Researcher: The target is a response regulator from Flavobacteriaceae, possibly a single domain of it: MEVLIFENEFVFLETAFNYVNDLFFNKAINFSVYTKSQDFKSFEKVNKYDAVIVDISLSVKSDLDGFGILKKLQSINYSSEKIIVMTGNHKIEESLNEKGLSNGYDILTKPIEIIALKEFLLKRKKIN

The starting minibinder is: SLEEQLKILEKIKERLKGLLDEELVEEVYEELKKRVKKEYKEIKKEVDDFDEEKFAKFIIEQAAELVYQYLKEKGKDYIDEKKLLDIIEKVI

This is the structural model for those sequences.
């Protein structure tokens, strides 16, 4: 299972993601983590990923912020059901609506919960 | 055990007293305590014998992230996230 992650502060999340992989996925998930959108040079090949996790609060050094990445994925027809939005903001649905991104994304609230992360990843495994 | 994980939270609380004011320490501690109890119970339902050392590291990472977010809200965003994590990880 291939999972693409846009997150600038993954040092806080690394154990949680690896722990879910170990406990529930037999270490079978391959995580590809990028702190800046321009470091991922394969958007034309994004369909190889079974899930994309997008942190809305991506680094100011990133060419695209989290909303920009969501718009990019939408523009290239990456399935919105394979996208997980990661945020510390409980009002994120309003912000998504204002930007024309009201696609019913699954939202993983930070600080993340192990079982919630497992369920979201398992859902994407079942889609694929 | 959950009791051992809660003891780690007590050590984290003592470490945080040197970094944050008392009100913020209590706020972070109470949030962590709630999350530890919830997460430990939920994992135990699905996995009979899980790696509790890794659970403790997960707790420490959550503590570091919460502190980092609070410091940023207070305009004290000069603290390096890796350095903050190193400070809190010495609890283990």
């Amino acid at each position: 299972m291939e999972v693409l992650i846009f997150e600038n502060e993954f040092v806080f999340l690394e154990t949680a993601f690896n722990y879910v992989n170990d406990l529930f996925f037999n270490k079978a998930i391959n995580f590809s983590v990028y702190t800046k959108s321009q470091d991922f040079k394969s958007f034309e090949k994004v369909n190889k990923y079974d899930a994309v996790i997008v942190d809305i609060s991506l680094s100011v050094k990133s060419d695209l912020d989290g909303f920009g990445i969501l718009k990019k994925l939408q523009s290239i027809n990456y399935s919105s059901e394979k996208i997980i939005v990661m945020t510390g903001n409980h009002k994120i649905e309003e912000s998504l609506n204002e930007k024309g991104l009201s696609n019913g994304y699954d939202i993983l609230t930070k600080p993340i919960e192990i079982i919630a992360l497992k369920e979201f990843l398992l859902k994407r495994k079942k889609i694929n | 055990s959950l009791e051992e994980q809660l003891k780690i939270l007590e050590k984290i609380k003592e470490r945080l007293k040197g970094l944050l004011d008392e009100e913020l320490v209590e706020e972070v501690y109470e949030e962590l305590k709630k999350r530890v109890k919830k997460e430990y119970k939920e994992i135990k339902k699905e996995v009979d014998d899980f790696d509790e050392e890794k659970f403790a590291k997960f707790i420490i990472e959550q503590a570091a992230e919460l502190v980092y977010q609070y410091l940023k809200e207070k305009g004290k965003d000069y603290i390096d996230e890796k350095k903050l994590l190193d400070i809190i990880e010495k609890v283990i």

Modeller: All structures and binding outcomes here are computed predictions, not measurements.

Researcher: What does E39K, in the binder's second helix, do?

Modeller: It is predicted to weaken binding greatly. E39 lies against target E113 and hydrogen-bonds to the backbone of target I114. Lysine might seem a better neighbour for E113, but it cannot accept that bond, and no reliable bound structure emerges to show what happens. The starting design remains the template, the best so far, on which each edit is made.

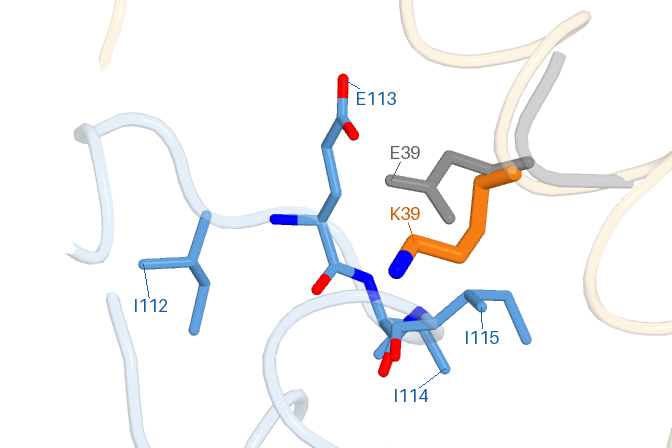
E39K overlaid on the earlier design's pose near target E113 and I114, with the old side chain gray, the new one orange and target residues blue. In every panel, a dashed line is a polar contact in that particular model; the text goes by what most predictions agree on, which may be fewer bonds.

Researcher: And D51I, in the loop after that helix?

Modeller: It scores level with the template and is not kept. Both residues hydrogen-bond to target Y19 through their backbone, which probably explains why the side chain matters little.

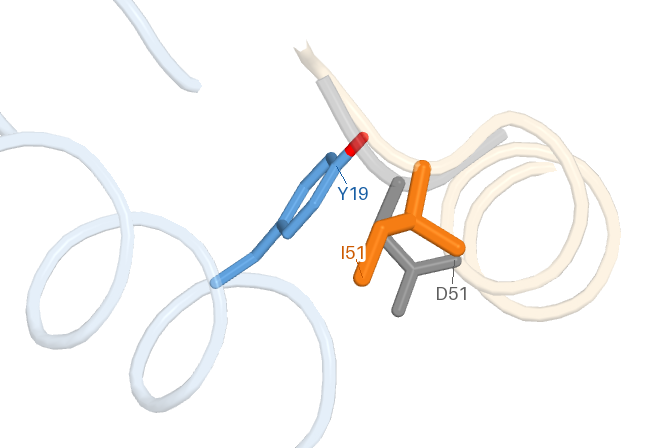
D51I beside target Y19.

Researcher: What about F55K, in helix 3?

Modeller: That design scores below the template and is dropped. F55 rests against the ring of target Y19, and with lysine the complex cannot be modelled with confidence. A flexible, charged chain is probably a poor substitute for an aromatic partner.

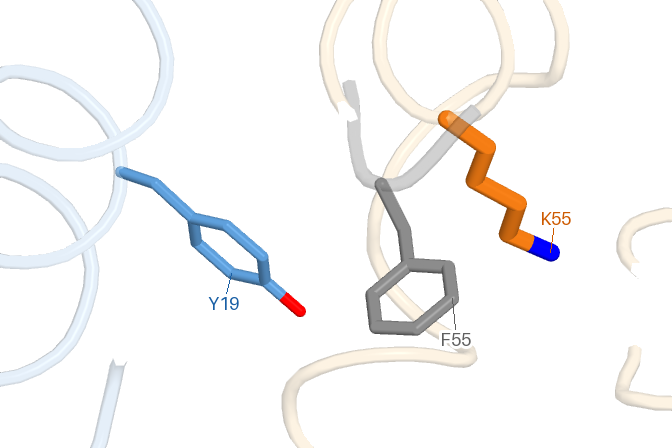
F55K with target Y19.

Researcher: How does Q62M fare, further along that helix?

Modeller: It is predicted to strengthen binding and enters the template. Glutamine hydrogen-bonds to the backbone of target I112, whereas methionine settles against target P111. Covering the nonpolar proline ring seems worth more than the polar bond.

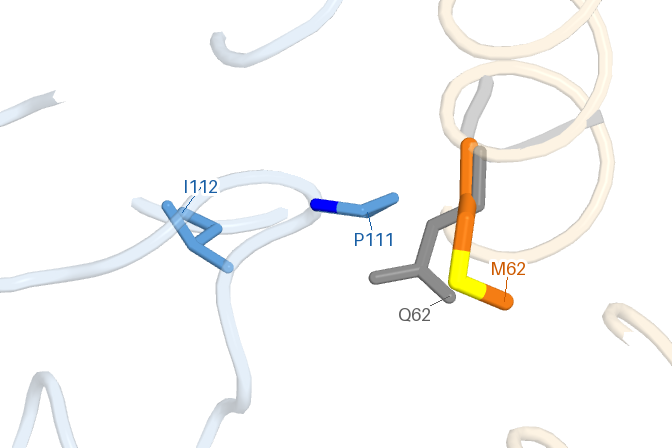
Q62M near target P111 and I112.

Researcher: What happens with F55D?

Modeller: The score falls far below the template's, so F55 stays. Aspartate still touches target Y19 and even hydrogen-bonds to it. New contacts appear elsewhere, but binder D51 loses its bond to Y19, and binder E61 loses its contact with target F12 and its bond to the T15 backbone. With both charges faring poorly, position 55 appears to need a hydrophobic side chain.

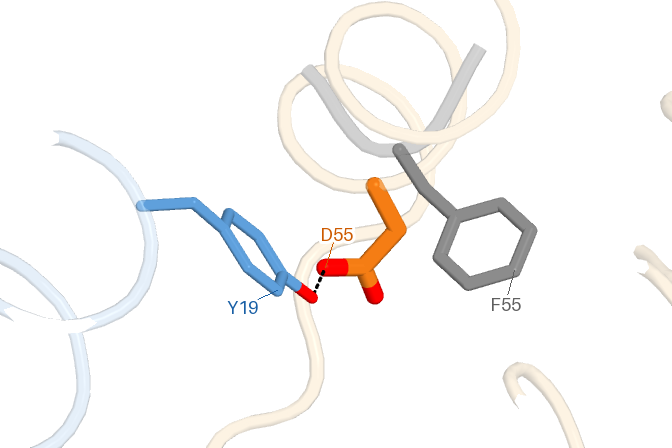
F55D next to target Y19.

Researcher: And its neighbour, with K54M?

Modeller: This one scores above the template and replaces it. Lysine lies along target Y19 and forms a salt bridge with target D22. Methionine gives up the bridge but touches both N18 and Y19, while binder V47 gains contact with target L23. An exposed salt bridge often contributes little, so broader packing plausibly outweighs it.

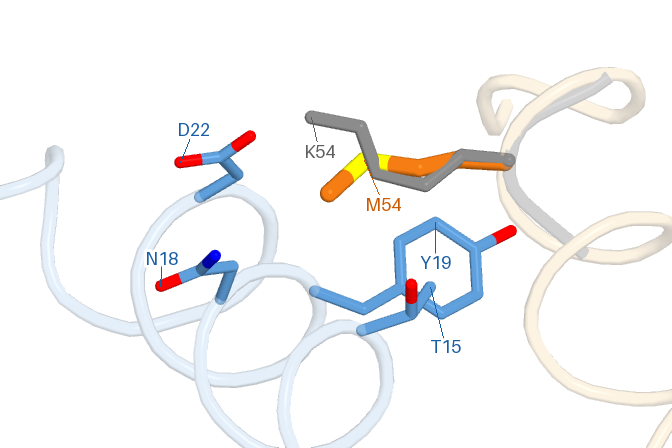
K54M among target T15, N18, Y19 and D22.

Researcher: What about E39Q, F50P and E81L together?

Modeller: The combination is predicted to strengthen binding, and all three carry forward. Q39 keeps the bond to the target I114 backbone without placing a negative charge beside E113. Loop position 50 only grazes target Y19 and L23, before and after. In helix 4, E81 touches target V11 and F12, while L81 touches E9 and F12. Elsewhere, binder E61 and Q69 gain bonds to the backbones of target A16 and K110, though binder E65 loses its salt bridge to K110. No single edit can be credited.

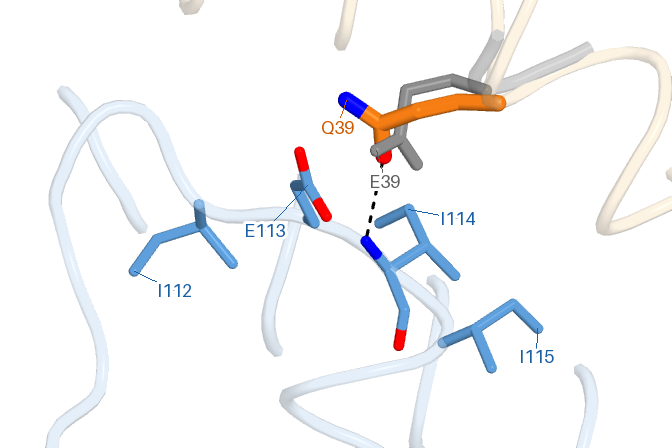
E39Q beside target I112, E113, I114 and I115.

Researcher: Does Y78D, in the loop before helix 4, change anything?

Modeller: Predicted binding is essentially unchanged, and the template stands. Neither residue makes a lasting contact with the target, which fits that indifference.

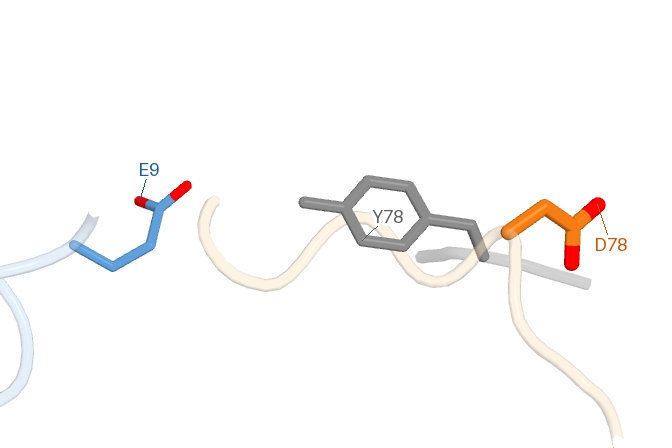
Y78D with target E9.

Researcher: How about E61I, in helix 3?

Modeller: It is predicted to weaken binding and is discarded. E61 touches target F12, L13 and T15, and hydrogen-bonds to the T15 side chain and the backbones of T15 and A16. Isoleucine keeps only the F12 contact. A carboxylate suits the exposed backbone NH groups near the start of a helix, and a hydrocarbon cannot fill that role.

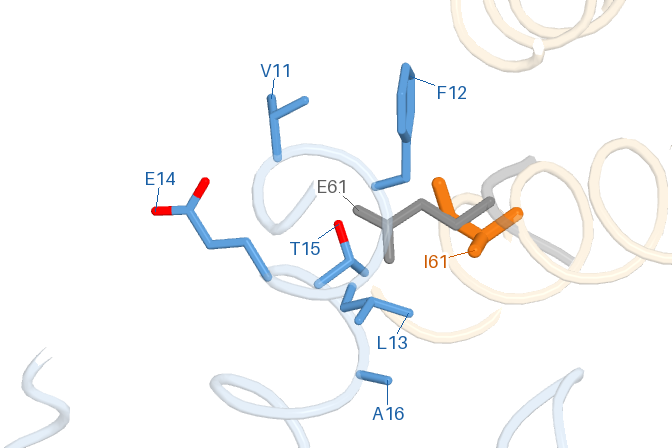
E61I against the target stretch from V11 to A16.

Researcher: And F58Y, one turn earlier?

Modeller: It scores about even with the template and is not adopted. Tyrosine keeps phenylalanine's contacts with target A16 and I114 and adds a hydrogen bond to the I112 backbone. Binder E61 loses its bond to A16, so the changes may offset each other.

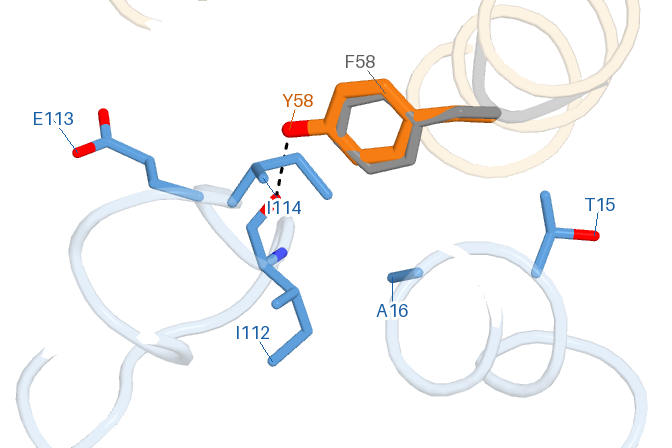
F58Y near target A16, I112 and I114.

Researcher: What does L85Y do in helix 4?

Modeller: It scores above the template, so Y85 is carried forward. Both residues contact target F12, and an aromatic ring may cover that phenylalanine better. Binder M62 also regains a contact with target P111, and binder E46 is no longer close to the like-charged target E119, so the cause is uncertain.

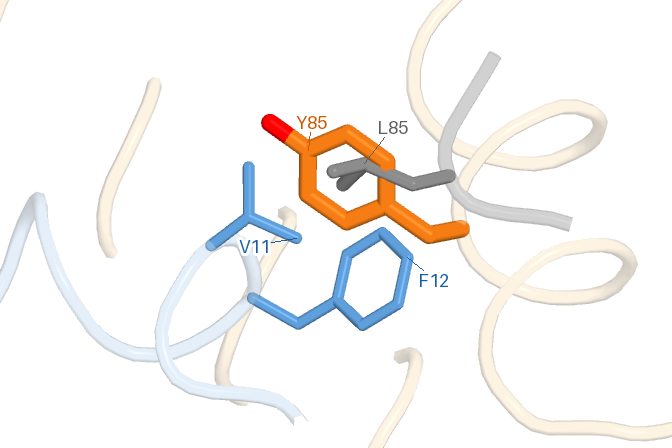
L85Y beside target V11 and F12.

Researcher: Back in helix 2, what about I43Y?

Modeller: Binding is predicted to weaken sharply, and I43 stays. Isoleucine sits against target I114. Tyrosine loses that contact and instead touches and hydrogen-bonds to target Y19, while binder D51 loses its bond to Y19 and binder M54 shifts from target N18 to T15. The ring seems too bulky here, disturbing its neighbours.

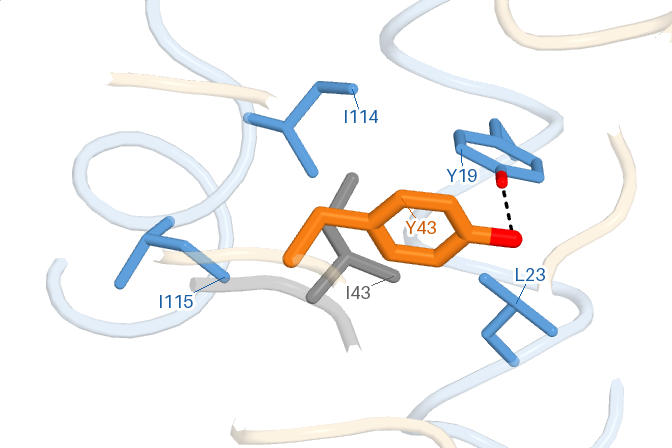
I43Y among target Y19, L23, I114 and I115.

Researcher: How does F58Y do now that the template has Y85?

Modeller: Again the score hardly moves, and the edit is left out. Here F58 touches target A16, I112 and I114. Tyrosine exchanges the I112 packing for a bond to its backbone, apparently an even trade.

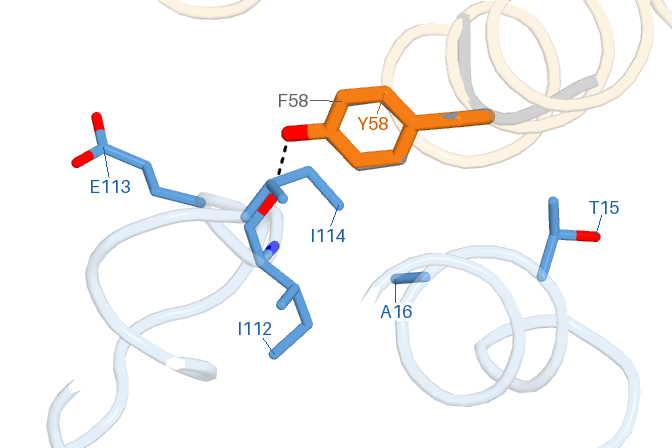
F58Y with target A16, I112 and I114.

Researcher: And L81T?

Modeller: That scores below the template, which keeps leucine. L81 lies against target E9 and F12, whereas threonine hydrogen-bonds to E9 and loses F12. The new bond probably cannot repay the lost nonpolar contact.

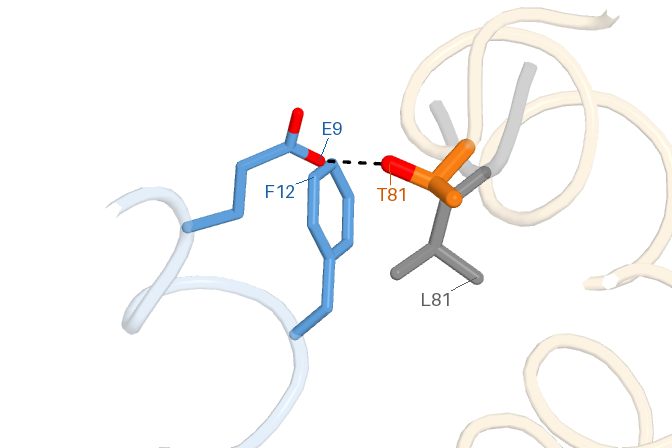
L81T next to target E9 and F12.

Researcher: What comes of E65N, in helix 3?

Modeller: No real change in binding is predicted, so E65 remains. Glutamate touches target K110 and P111. Asparagine keeps P111, loses K110 and bonds to the target F12 backbone. With small gains and losses nearby too, either polar residue seems acceptable.

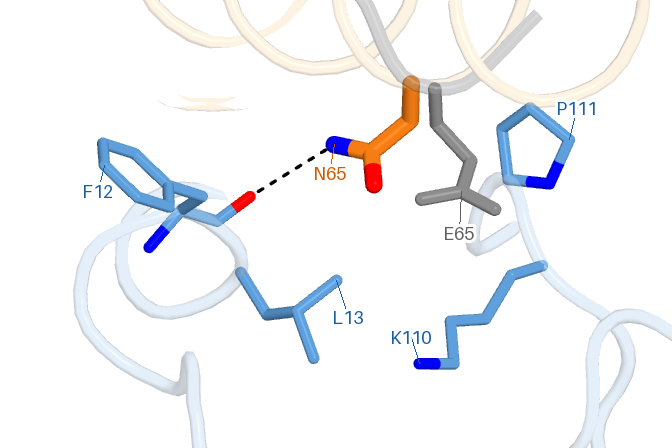
E65N among target F12, L13, K110 and P111.

Researcher: What about F58W?

Modeller: It roughly ties with the template and is not taken up. Like tyrosine, tryptophan keeps target A16 and I114 and swaps packing against I112 for a bond to its backbone. The site appears to accommodate any of these aromatic rings.

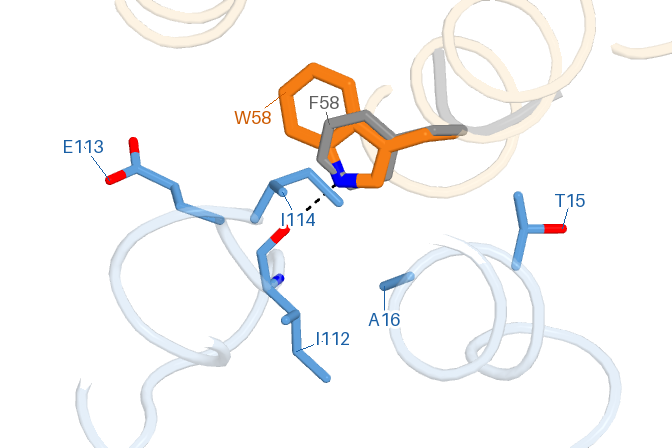
F58W near target A16, I112 and I114.

Researcher: And E61W, L66Q and K82E together?

Modeller: They score far below the template, and none is kept. W61 retains only target F12, losing glutamate's hydrogen bonds. Q66, in helix 3, merely brushes target P111, which leucine lies against. Position 82, in helix 4, touches F12 either way. Binder Q69 also loses its bond to target K110. E61I suggests that losing the glutamate contributes, but the edits' shares cannot be separated.

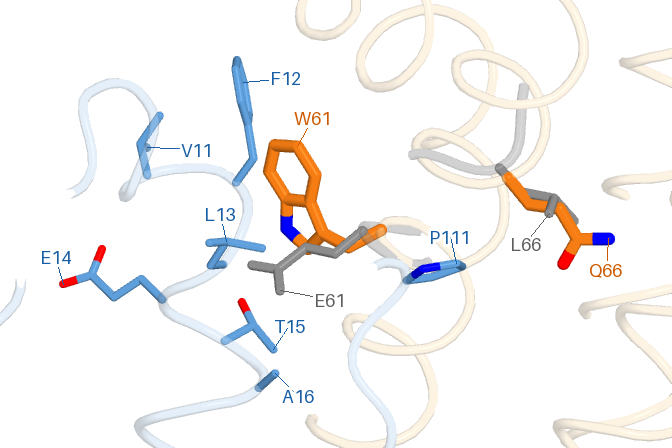
E61W and L66Q with target F12, T15, A16 and P111.

Researcher: Which design is best overall?

Modeller: The one carrying E39Q, F50P, K54M, Q62M, E81L and L85Y. It scores far above the start, with a confidently predicted interface: SLEEQLKILEKIKERLKGLLDEELVEEVYEELKKRVKKQYKEIKKEVDDPDEEMFAKFIIEMAAELVYQYLKEKGKDYIDLKKLYDIIEKVI

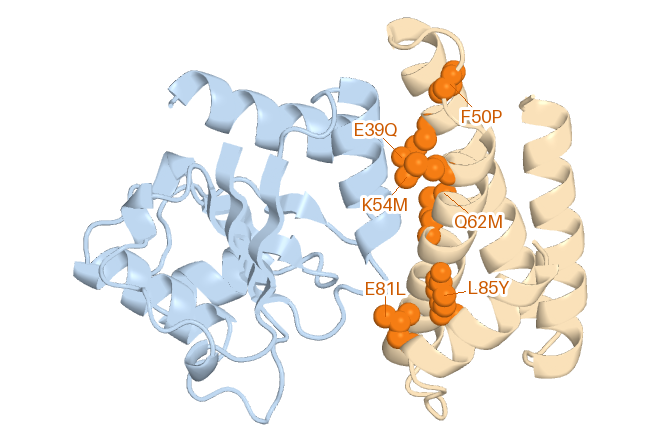
The final complex, with the target pale blue, the binder pale orange and side chains that differ from the start as orange spheres.

Researcher: So what does this target want from a binder?

Modeller: The predictions favor nonpolar cover for its exposed rings and aliphatic side chains. On the binder, that means F55 and M54 against target Y19, M62 alongside L66 at target P111, and L81 and Y85 at target F12. Position 58 suits an aromatic ring over target A16 and I114, while position 43 does better with compact isoleucine than with tyrosine.

They also favor polar groups that meet the target's backbone: binder E61 at T15 and A16, and a hydrogen-bond acceptor such as glutamine at binder position 39 for I114. Binder positions 51, 65 and 78 tolerate the substitutions tried.

The changes to avoid are a charge at 55, lysine at 39, a bulky ring at 43, a hydrophobic replacement for E61 and a small polar residue at 81. An added hydrogen bond alone is no reason to expect stronger binding, especially when it displaces good packing.